Student: Which surface of the target, phosphoribosyl-ATP pyrophosphatase from Candidatus Kinetoplastibacterium, does this nanobody cover?

The target sequence is: MNNDNQKFSILSRLSNILEKRKPTKNSECEKSYVTSLLVKGPDSILKKIGEESTELVMAAKDGLTERIISETADLWFHCLVLLTYYGIRPEDIMHELERREGLSGIEEKENRYKNKDC

The starting nanobody is: QVQLQESGGGLVQAGGSLRLSCAASGSTSSLNMMGWYRQAPGKQRELVAVIGGSSTDYADSVKGRFTISRDNAKNTVYLQMDSLRPEDTAVYYCNAQKNYFSLEEYWGQGTQVTVSS

Predicted structure:
Amino acid sequence: MNNDNQKFSILSRLSNILEKRKPTKNSECEKSYVTSLLVKGPDSILKKIGEESTELVMAAKDGLTERIISETADLWFHCLVLLTYYGIRPEDIMHELERREGLSGIEEKENRYKNKDC
Amino acid sequence: QVQLQESGGGLVQAGGSLRLSCAASGSTSSLNMMGWYRQAPGKQRELVAVIGGSSTDYADSVKGRFTISRDNAKNTVYLQMDSLRPEDTAVYYCNAQKNYFSLEEYWGQGTQVTVSS
């Protein structure tokens, strides 16, 4: 109940679903969009990330809230596919962000440069 | 239950064009992704094109020649195939899914496209 899957349940649940779409050892049949990306990856997945990033930039410049949400979701989806291709879990990303929150890059740099004077 | 019906296949000369149609019937209101797959003799089935919301994606081998589009009012997806080549010869299957994450998909019976040189 109170584990990382529960905290980030939507991303973890979606990642579990994507893992079920991985091609089997002896089958490259493209039976879904996710499977086709995983069969062809990683370059196909990387291309989609670039395209969806561009679409998000355009949606943001146009100020279209619904498009910003949908293009961000499309980008996040393809990032999850890439993580699945490499066997990385969304929890791994969340742990890295938590690590950065605890280390505060600005505070760490300020401490490094807070020596004598000017 | 969803049923998909393809039409528009046939024989065409290289360089020609065809337009495939796929009509969805039944419980279609939640189908957010539709697409076309093809299977050439002796090959595995592969994605040709997919449309979901405003997003489209194409196999590299058809990009610039094929265009997927959708009429939501008719629950119909189209594949406009231009500049056809003999290697496009295959059975073309319509596919529908609720979303990117659905483990359940629906398939049509397929329509033959044959491109002669």
């Amino acid at each position: 109940m109170n584990n990382d899957n529960q905290k980030f349940s939507i991303l973890s649940r979606l990642s579990n679903i994507l893992e079920k779409r991985k091609p089997t050892k002896n089958s490259e049949c493209e039976k879904s969009y996710v499977t086709s990306l995983l069969v062809k990856g990683p370059d196909s997945i990387l291309k989609k990330i670039g395209e969806e990033s561009t679409e998000l930039v355009m949606a943001a410049k146009d100020g279209l809230t619904e498009r910003i949400i949908s293009e961000t979701a499309d980008l996040w989806f393809h990032c999850l596919v890439l993580l699945t291709y490499y066997g990385i879990r969304p929890e791994d990303i969340m742990h890295e962000l938590e690590r950065r929150e605890g280390l505060s890059g600005i505070e760490e740099k300020e401490n490094r440069y807070k020596n004598k004077d000017c | 239950q969803v049923q998909l019906q393809e039409s528009g296949g046939g024989l065409v000369q290289a360089g020609g064009s065809l337009r495939l149609s796929c009509a969805a019937s039944g419980s279609t209101s939640s189908l957010n992704m539709m697409g076309w797959y093809r299977q050439a003799p002796g090959k595995q089935r592969e994605l040709v094109a997919v449309i979901g919301g405003s997003s489209t994606d194409y196999a590299d081998s058809v990009k610039g020649r094929f265009t997927i589009s959708r009429d939501n009012a008719k629950n119909t997806v189209y594949l406009q195939m231009d500049s056809l080549r003999p290697e496009d010869t295959a059975v073309y299957y319509c596919n529908a899914q609720k979303n990117y994450f659905s483990l359940e998909e629906y398939w049509g019976q397929g329509t033959q496209v044959t491109v002669s040189s």

Tutor: It covers several helical stretches and a loop, where hydrophobic side chains lie among acidic and basic ones. All the structures and binding effects here are computed, and none is measured. Residues are numbered sequentially along each chain, without an antibody numbering scheme. Each mutant is compared with the parent sequence, meaning the best design so far.

Student: In the binder's CDR3 loop, Ser102 hydrogen-bonds through its backbone to target Arg21. What does Ser102Ala do?

Tutor: Predicted affinity falls sharply, and the mutant has no reliable placement on the target. Alanine has the same backbone groups, so that hydrogen bond alone does not explain the loss. The serine hydroxyl may help shape the loop.

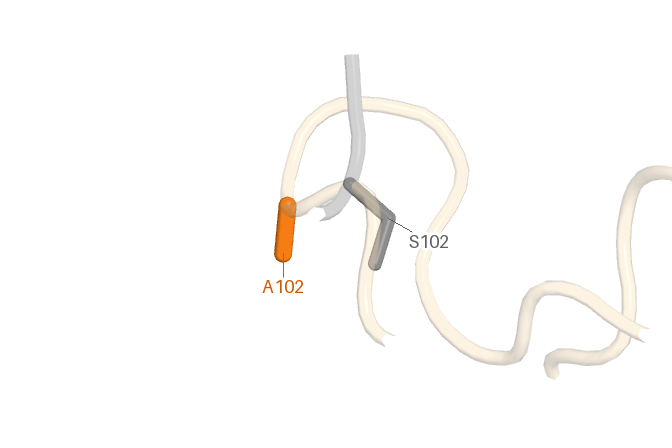
Ser102Ala laid onto the parent's pose, with the old side chain gray and the new one orange; target residues, blue in close-ups, are too distant to be drawn here. In every panel, a dashed line is a polar contact in that particular model; the text follows the consensus of the predictions, so the two can differ.

Student: Next door, Leu103 rests against target Ile17, Lys20 and Arg21, and its backbone hydrogen-bonds to that arginine. How does Leu103Glu fare?

Tutor: The mutation is predicted to be harmless, but brings no gain, so leucine stays. Glutamate only grazes Lys20 and Arg21. Binder Glu105 also loses its salt bridge to Arg21, and binder Arg45 its contact with target Cys29. General attraction to the basic patch may offset these losses.

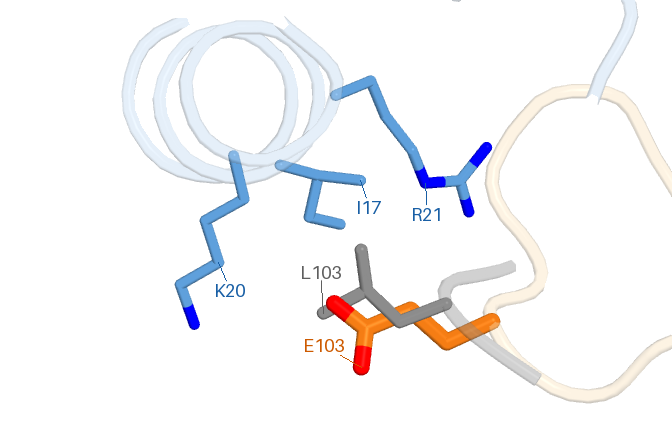
Leu103Glu beside target Ile17, Lys20 and Arg21.

Student: Gln97, in CDR3, makes only glancing contact with target Arg21, Ser32 and Tyr33. What about Gln97Gly?

Tutor: It is a far poorer predicted binder, with no dependable bound structure. Such light contacts hardly account for that, so glutamine may support the conformation of CDR3 itself.

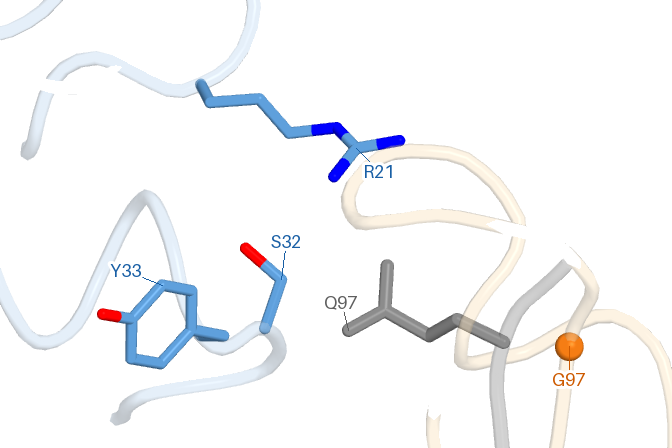
Gln97Gly with target Arg21, Ser32 and Tyr33.

Student: Back at binder Ser102, with its backbone bond to target Arg21, what happens with Ser102Val?

Tutor: Predicted affinity decreases greatly, and the way the nanobody sits becomes uncertain. Valine is branched and, like alanine, lacks a hydroxyl, which fits the idea that the loop needs a small polar side chain here.

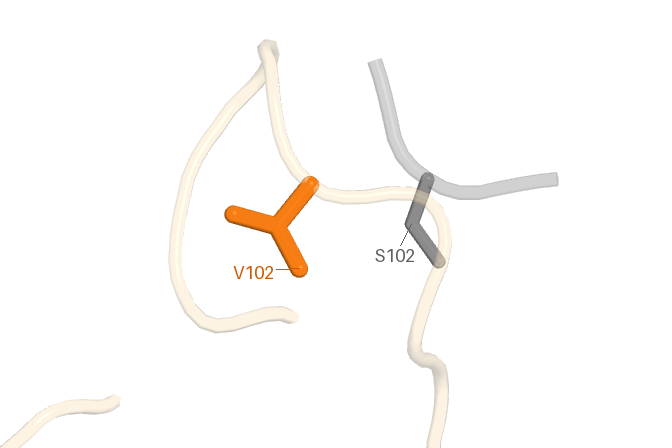
Ser102Val, with no target residue near enough to be drawn.

Student: Glu105 in CDR3 forms a salt bridge with target Arg21. What is the effect of Glu105Trp?

Tutor: It is predicted to diminish binding. Tryptophan lies against target Arg21, Lys31 and Ser32, but touching more residues need not mean a better fit. A bulky, largely nonpolar ring probably suits this charged, polar patch poorly.

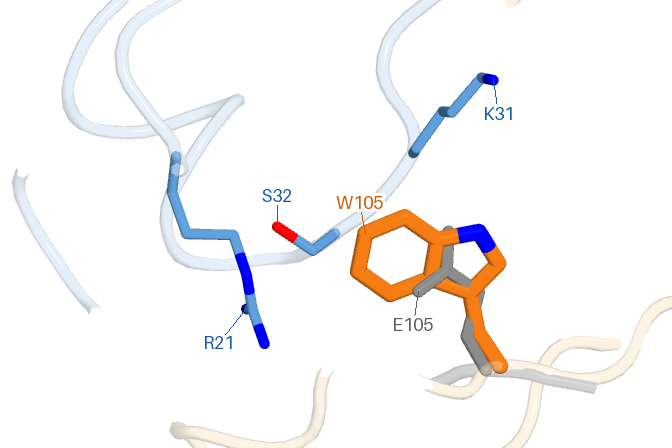
Glu105Trp among target Arg21, Lys31 and Ser32.

Student: Phe101 in CDR3 nestles among target Leu14, Ile17, Leu18 and Phe77. How does Phe101Tyr compare?

Tutor: Predicted affinity is about the same, and phenylalanine stays. Tyrosine keeps only the Leu14 and Phe77 contacts, while binder Asp57 and Asp60 lose their respective packing on target Lys48 and salt bridge to target Lys47. The aromatic ring may preserve enough of the hydrophobic fit in this parent.

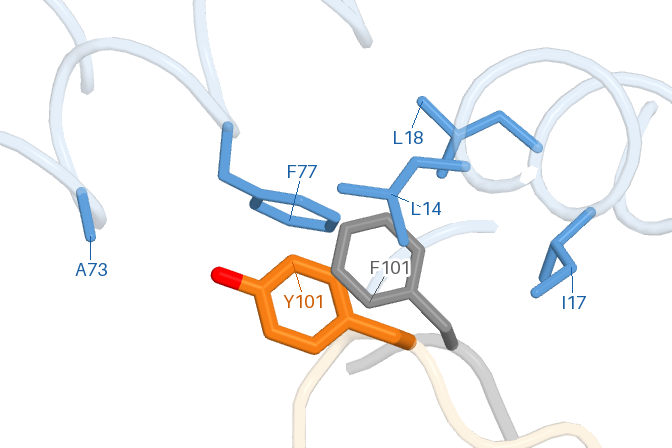
Phe101Tyr with target Leu14, Ile17, Leu18, Ala73 and Phe77.

Student: In CDR2, Asp57 hydrogen-bonds to target Tyr33, leans on Tyr33 and Lys48, and lies near the target's similarly charged Glu51. What does Asp57Leu give?

Tutor: A much poorer predicted binder, for which no trustworthy arrangement emerges. Leucine removes the like-charge pairing, but its larger, greasy side chain may be hard to accommodate in these polar surroundings.

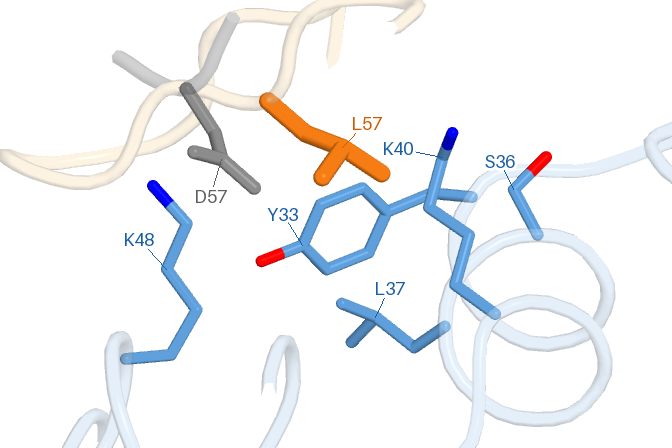
Asp57Leu with target Tyr33, Ser36, Leu37, Lys40 and Lys48.

Student: Suppose binder Glu105, the salt-bridge partner of target Arg21, is shortened by Glu105Ser?

Tutor: Predicted affinity holds roughly steady, and the parent sequence is kept. Serine just brushes target Lys31, and binder Leu103 slips off target Ile17 and Lys20. The salt bridge appears dispensable, which suggests that tryptophan's penalty comes from its own bulk or character.

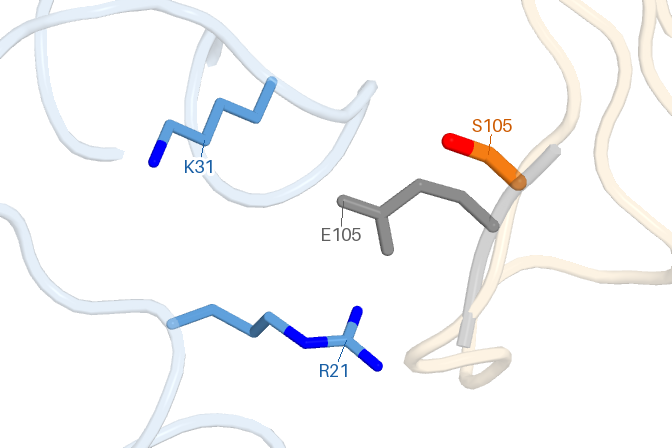
Glu105Ser near target Arg21 and Lys31.

Student: Ser102Gly removes the side chain from the binder residue whose backbone bonds to target Arg21. What follows?

Tutor: This is predicted to be very harmful, leaving the complex without a well-defined structure. Since glycine, alanine and valine all fare badly, smallness is not enough. The hydroxyl is the likely requirement, although no target contact shows why.

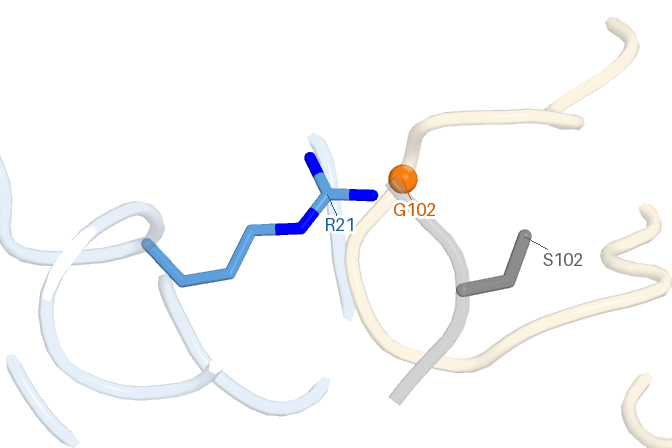
Ser102Gly laid onto the parent's pose, with target Arg21.

Student: Ser55 in CDR2 scarcely reaches target Glu52 and Asp74. What about Ser55Lys?

Tutor: It is predicted to boost binding, and this mutant becomes the parent sequence. Lysine forms salt bridges with target Glu52, Glu71 and Asp74. Its long side chain apparently carries a positive charge into an acidic cluster that short, neutral serine leaves unpaired.

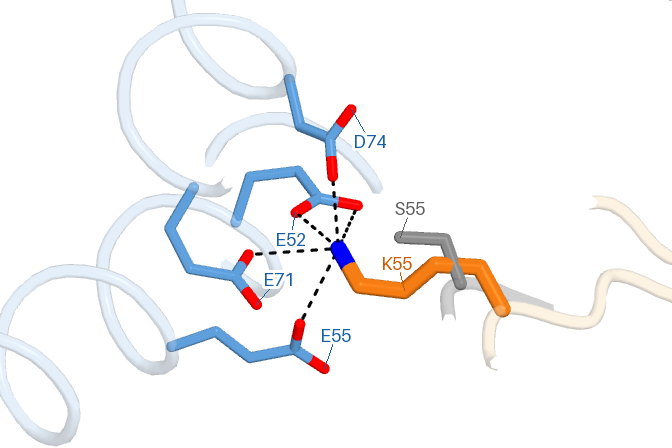
Ser55Lys with target Glu52, Glu55, Glu71 and Asp74.

Student: On that new parent, binder Gln97 lightly touches target Arg21, Ser32 and Tyr33. How does Gln97Asn do?

Tutor: Predicted affinity falls steeply. Asparagine makes no persistent target contact, and binder Leu103 loses its hold on target Lys20. The amide is retained on a side chain one carbon shorter, so, taken with the glycine result, glutamine's reach seems to matter, perhaps for organizing the loop.

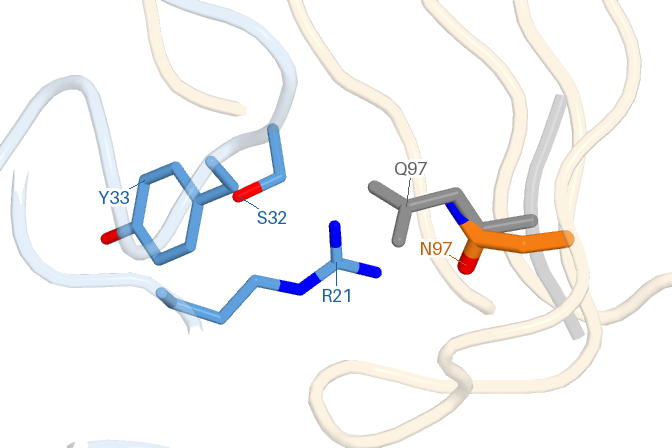
Gln97Asn beside target Arg21, Ser32 and Tyr33.

Student: Phe101Val replaces the binder's ring that contacts target Leu14, Ile17, Leu18 and Phe77. What is the result?

Tutor: The mutant is a poorer predicted binder. Valine reaches all of those except Leu18, while target Tyr33 loses its contact with binder Leu47 and its hydrogen bond with binder Asp57. A small aliphatic group probably fills this hydrophobic site less well than a ring.

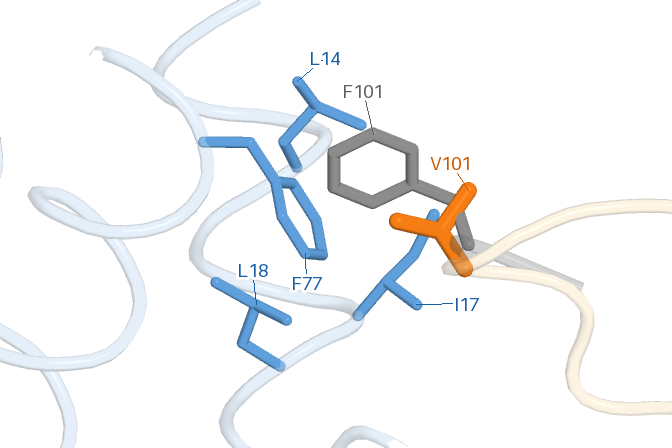
Phe101Val among target Leu14, Ile17, Leu18 and Phe77.

Student: Binder Asp57 still hydrogen-bonds to target Tyr33 and rests against it and Lys48. And Asp57Thr?

Tutor: It is predicted to be harmless, though it is not carried forward. Threonine lies against Tyr33 and hydrogen-bonds to Lys48, while binder Val50 loses its contact with Tyr33. The negative charge therefore seems unnecessary here.

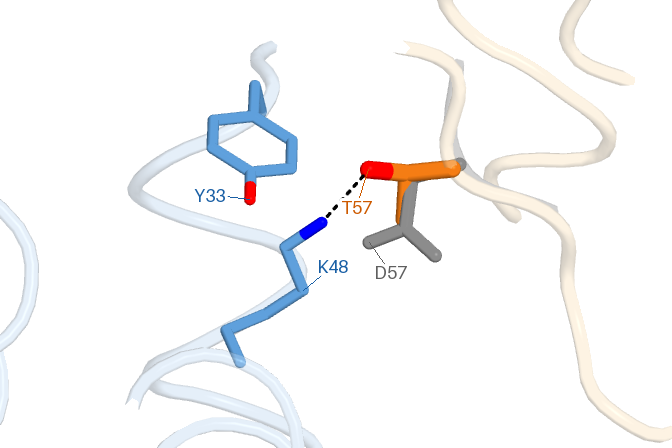
Asp57Thr with target Tyr33 and Lys48.

Student: The binder's Met33, in CDR1, sits against the target's Tyr33. What does Met33Ala do?

Tutor: Predicted affinity decreases drastically, and the nanobody can no longer be positioned with confidence. Methionine's long, flexible side chain probably forms part of the seat for that tyrosine ring, and alanine would leave a gap.

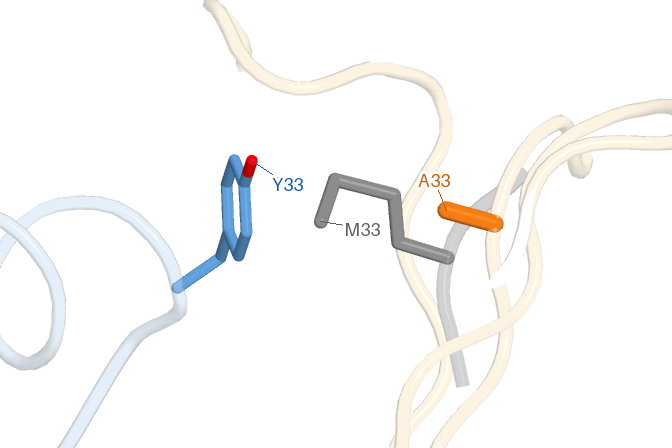
Met33Ala beside target Tyr33.

Student: What if binder Phe101, against target Leu14, Ile17, Leu18 and Phe77, takes a larger aliphatic side chain than valine, as in Phe101Leu?

Tutor: That is predicted to diminish binding greatly. Leucine retains only Leu14 and Phe77. Binder Tyr100 gains a hydrogen bond to target Asp74, but binder Asp57 loses its bond to target Tyr33, and binder Leu103 no longer packs against target Lys20 and Arg21. A flat ring seems to matter beyond hydrophobicity alone, and the disturbance of Leu103 may be why leucine fares worse than valine.

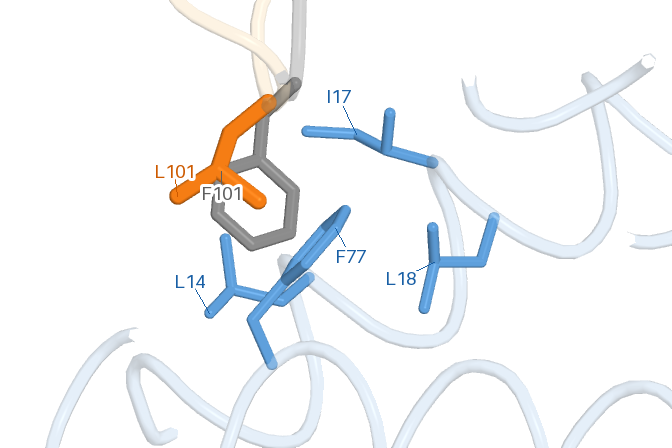
Phe101Leu with target Leu14, Ile17, Leu18 and Phe77.

Student: Asp57Ala trims the binder side chain that bonds to target Tyr33 and touches target Lys48. How does it fare?

Tutor: There is little change in predicted affinity, and aspartate stays. Alanine only skims Tyr33, which also loses its contact with binder Leu47. Even the hydrogen bond looks optional, so leucine's trouble here is more plausibly its bulk than the loss of aspartate.

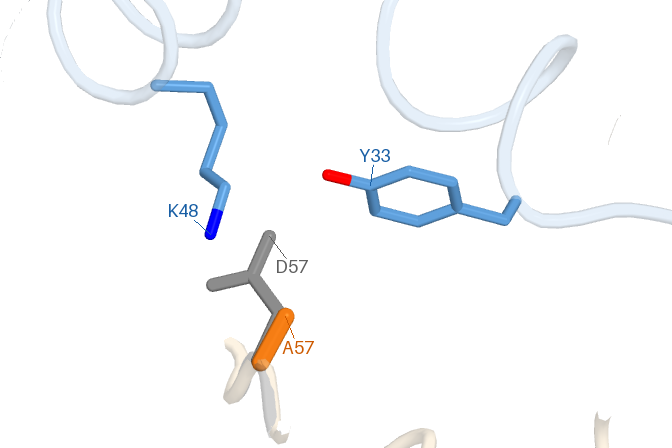
Asp57Ala near target Tyr33 and Lys48.

Student: Glu105Lys reverses the charge on the binder's side of the salt bridge with target Arg21. What happens?

Tutor: Predicted affinity falls a long way. Lysine hydrogen-bonds to the backbone of target Lys31 but puts a positive charge beside Arg21. The backbones of binder Tyr100 and Phe101 gain bonds to Arg21, while binder Leu47 and Asp57 lose interactions with target Tyr33, and binder Leu103 leaves target Ile17. Since serine is tolerated, repulsion and the accompanying rearrangement are likelier causes than the missing bridge.

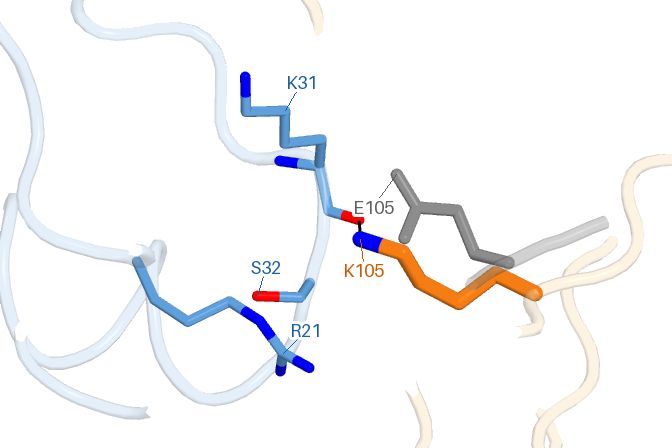
Glu105Lys with target Arg21, Lys31 and Ser32.

Student: Tyr100 in CDR3 lies against two target aromatics, Tyr33 and Phe77. What does Tyr100Glu do?

Tutor: Predicted affinity rises, and the mutation joins Ser55Lys in the parent sequence. Glutamate still touches Phe77, but gives up Tyr33 and sits near the negative charge of target Asp74, so the contacts do not explain the gain. Binder Lys55, which pairs with Asp74, might soften the repulsion, but that is conjecture.

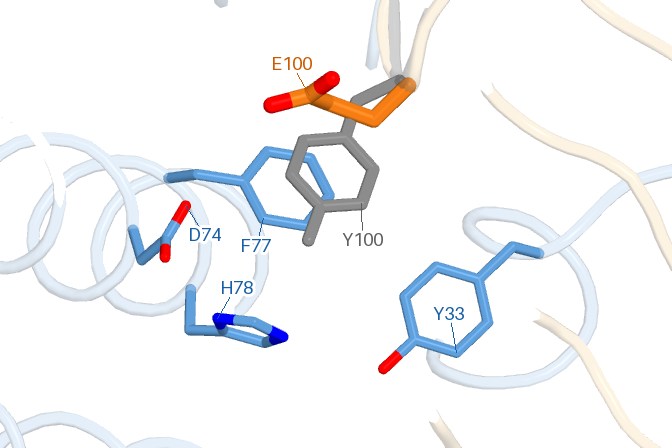
Tyr100Glu with target Tyr33, Asp74, Phe77 and His78.

Student: With Glu100 beside it, binder Phe101 contacts target Leu14, Leu18 and Phe77. How does Phe101Tyr do in this setting?

Tutor: Here it is predicted to be harmful. Tyrosine keeps Leu14 and Phe77 but loses Leu18, and binder Asp57 loses its bond to target Tyr33 and its contact with target Lys48. The hydroxyl may sit awkwardly in a hydrophobic site. Because the same mutation is neutral in the starting design, its cost seems to depend on the surrounding sequence.

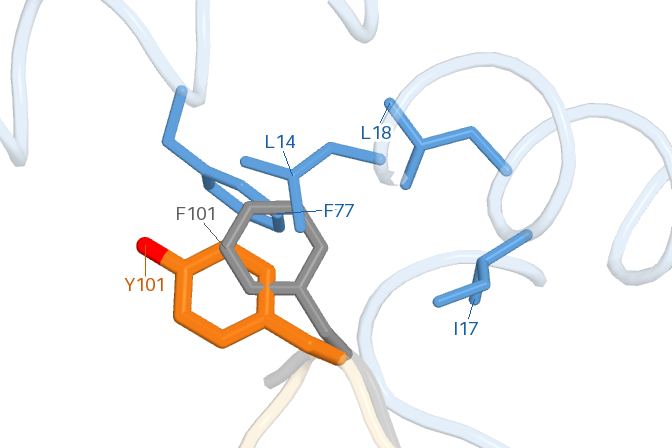
Phe101Tyr beside target Leu14, Ile17, Leu18 and Phe77.

Student: Which design comes out best overall?

Tutor: Ser55Lys + Tyr100Glu, a far better predicted binder than the starting nanobody, with a confidently modelled interface.

Its sequence is: QVQLQESGGGLVQAGGSLRLSCAASGSTSSLNMMGWYRQAPGKQRELVAVIGGSKTDYADSVKGRFTISRDNAKNTVYLQMDSLRPEDTAVYYCNAQKNEFSLEEYWGQGTQVTVSS

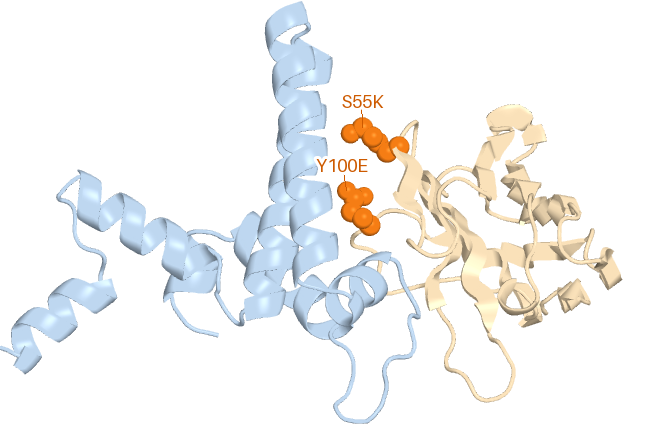
The whole final complex, with the target pale blue, the binder pale orange, and the Ser55Lys + Tyr100Glu side chains as orange spheres.

Student: So what does this target want from a binder?

Tutor: The predictions favor a long, positive side chain at binder position 55, facing target Glu52, Glu71 and Asp74. They favor phenylalanine at 101 for the hydrophobic patch of target Leu14, Leu18 and Phe77, and methionine at 33 against target Tyr33. With Lys55 present, they prefer glutamate to tyrosine at 100, for unclear reasons. They also favor keeping binder Gln97 and Ser102, whose modest contacts may conceal a role in shaping CDR3. Framework residues, including Tyr37, Gln44, Arg45 and Leu47, contact the target's loop, though no mutant tests them.

There is more freedom at binder position 57, which accepts compact threonine or alanine, at 103, which accepts glutamate, and at 105, which accepts serine. The predictions argue against leucine at 57, tryptophan or lysine at 105, aliphatic replacements or an added hydroxyl at 101, shortening Met33 or Gln97, and removing the hydroxyl of Ser102.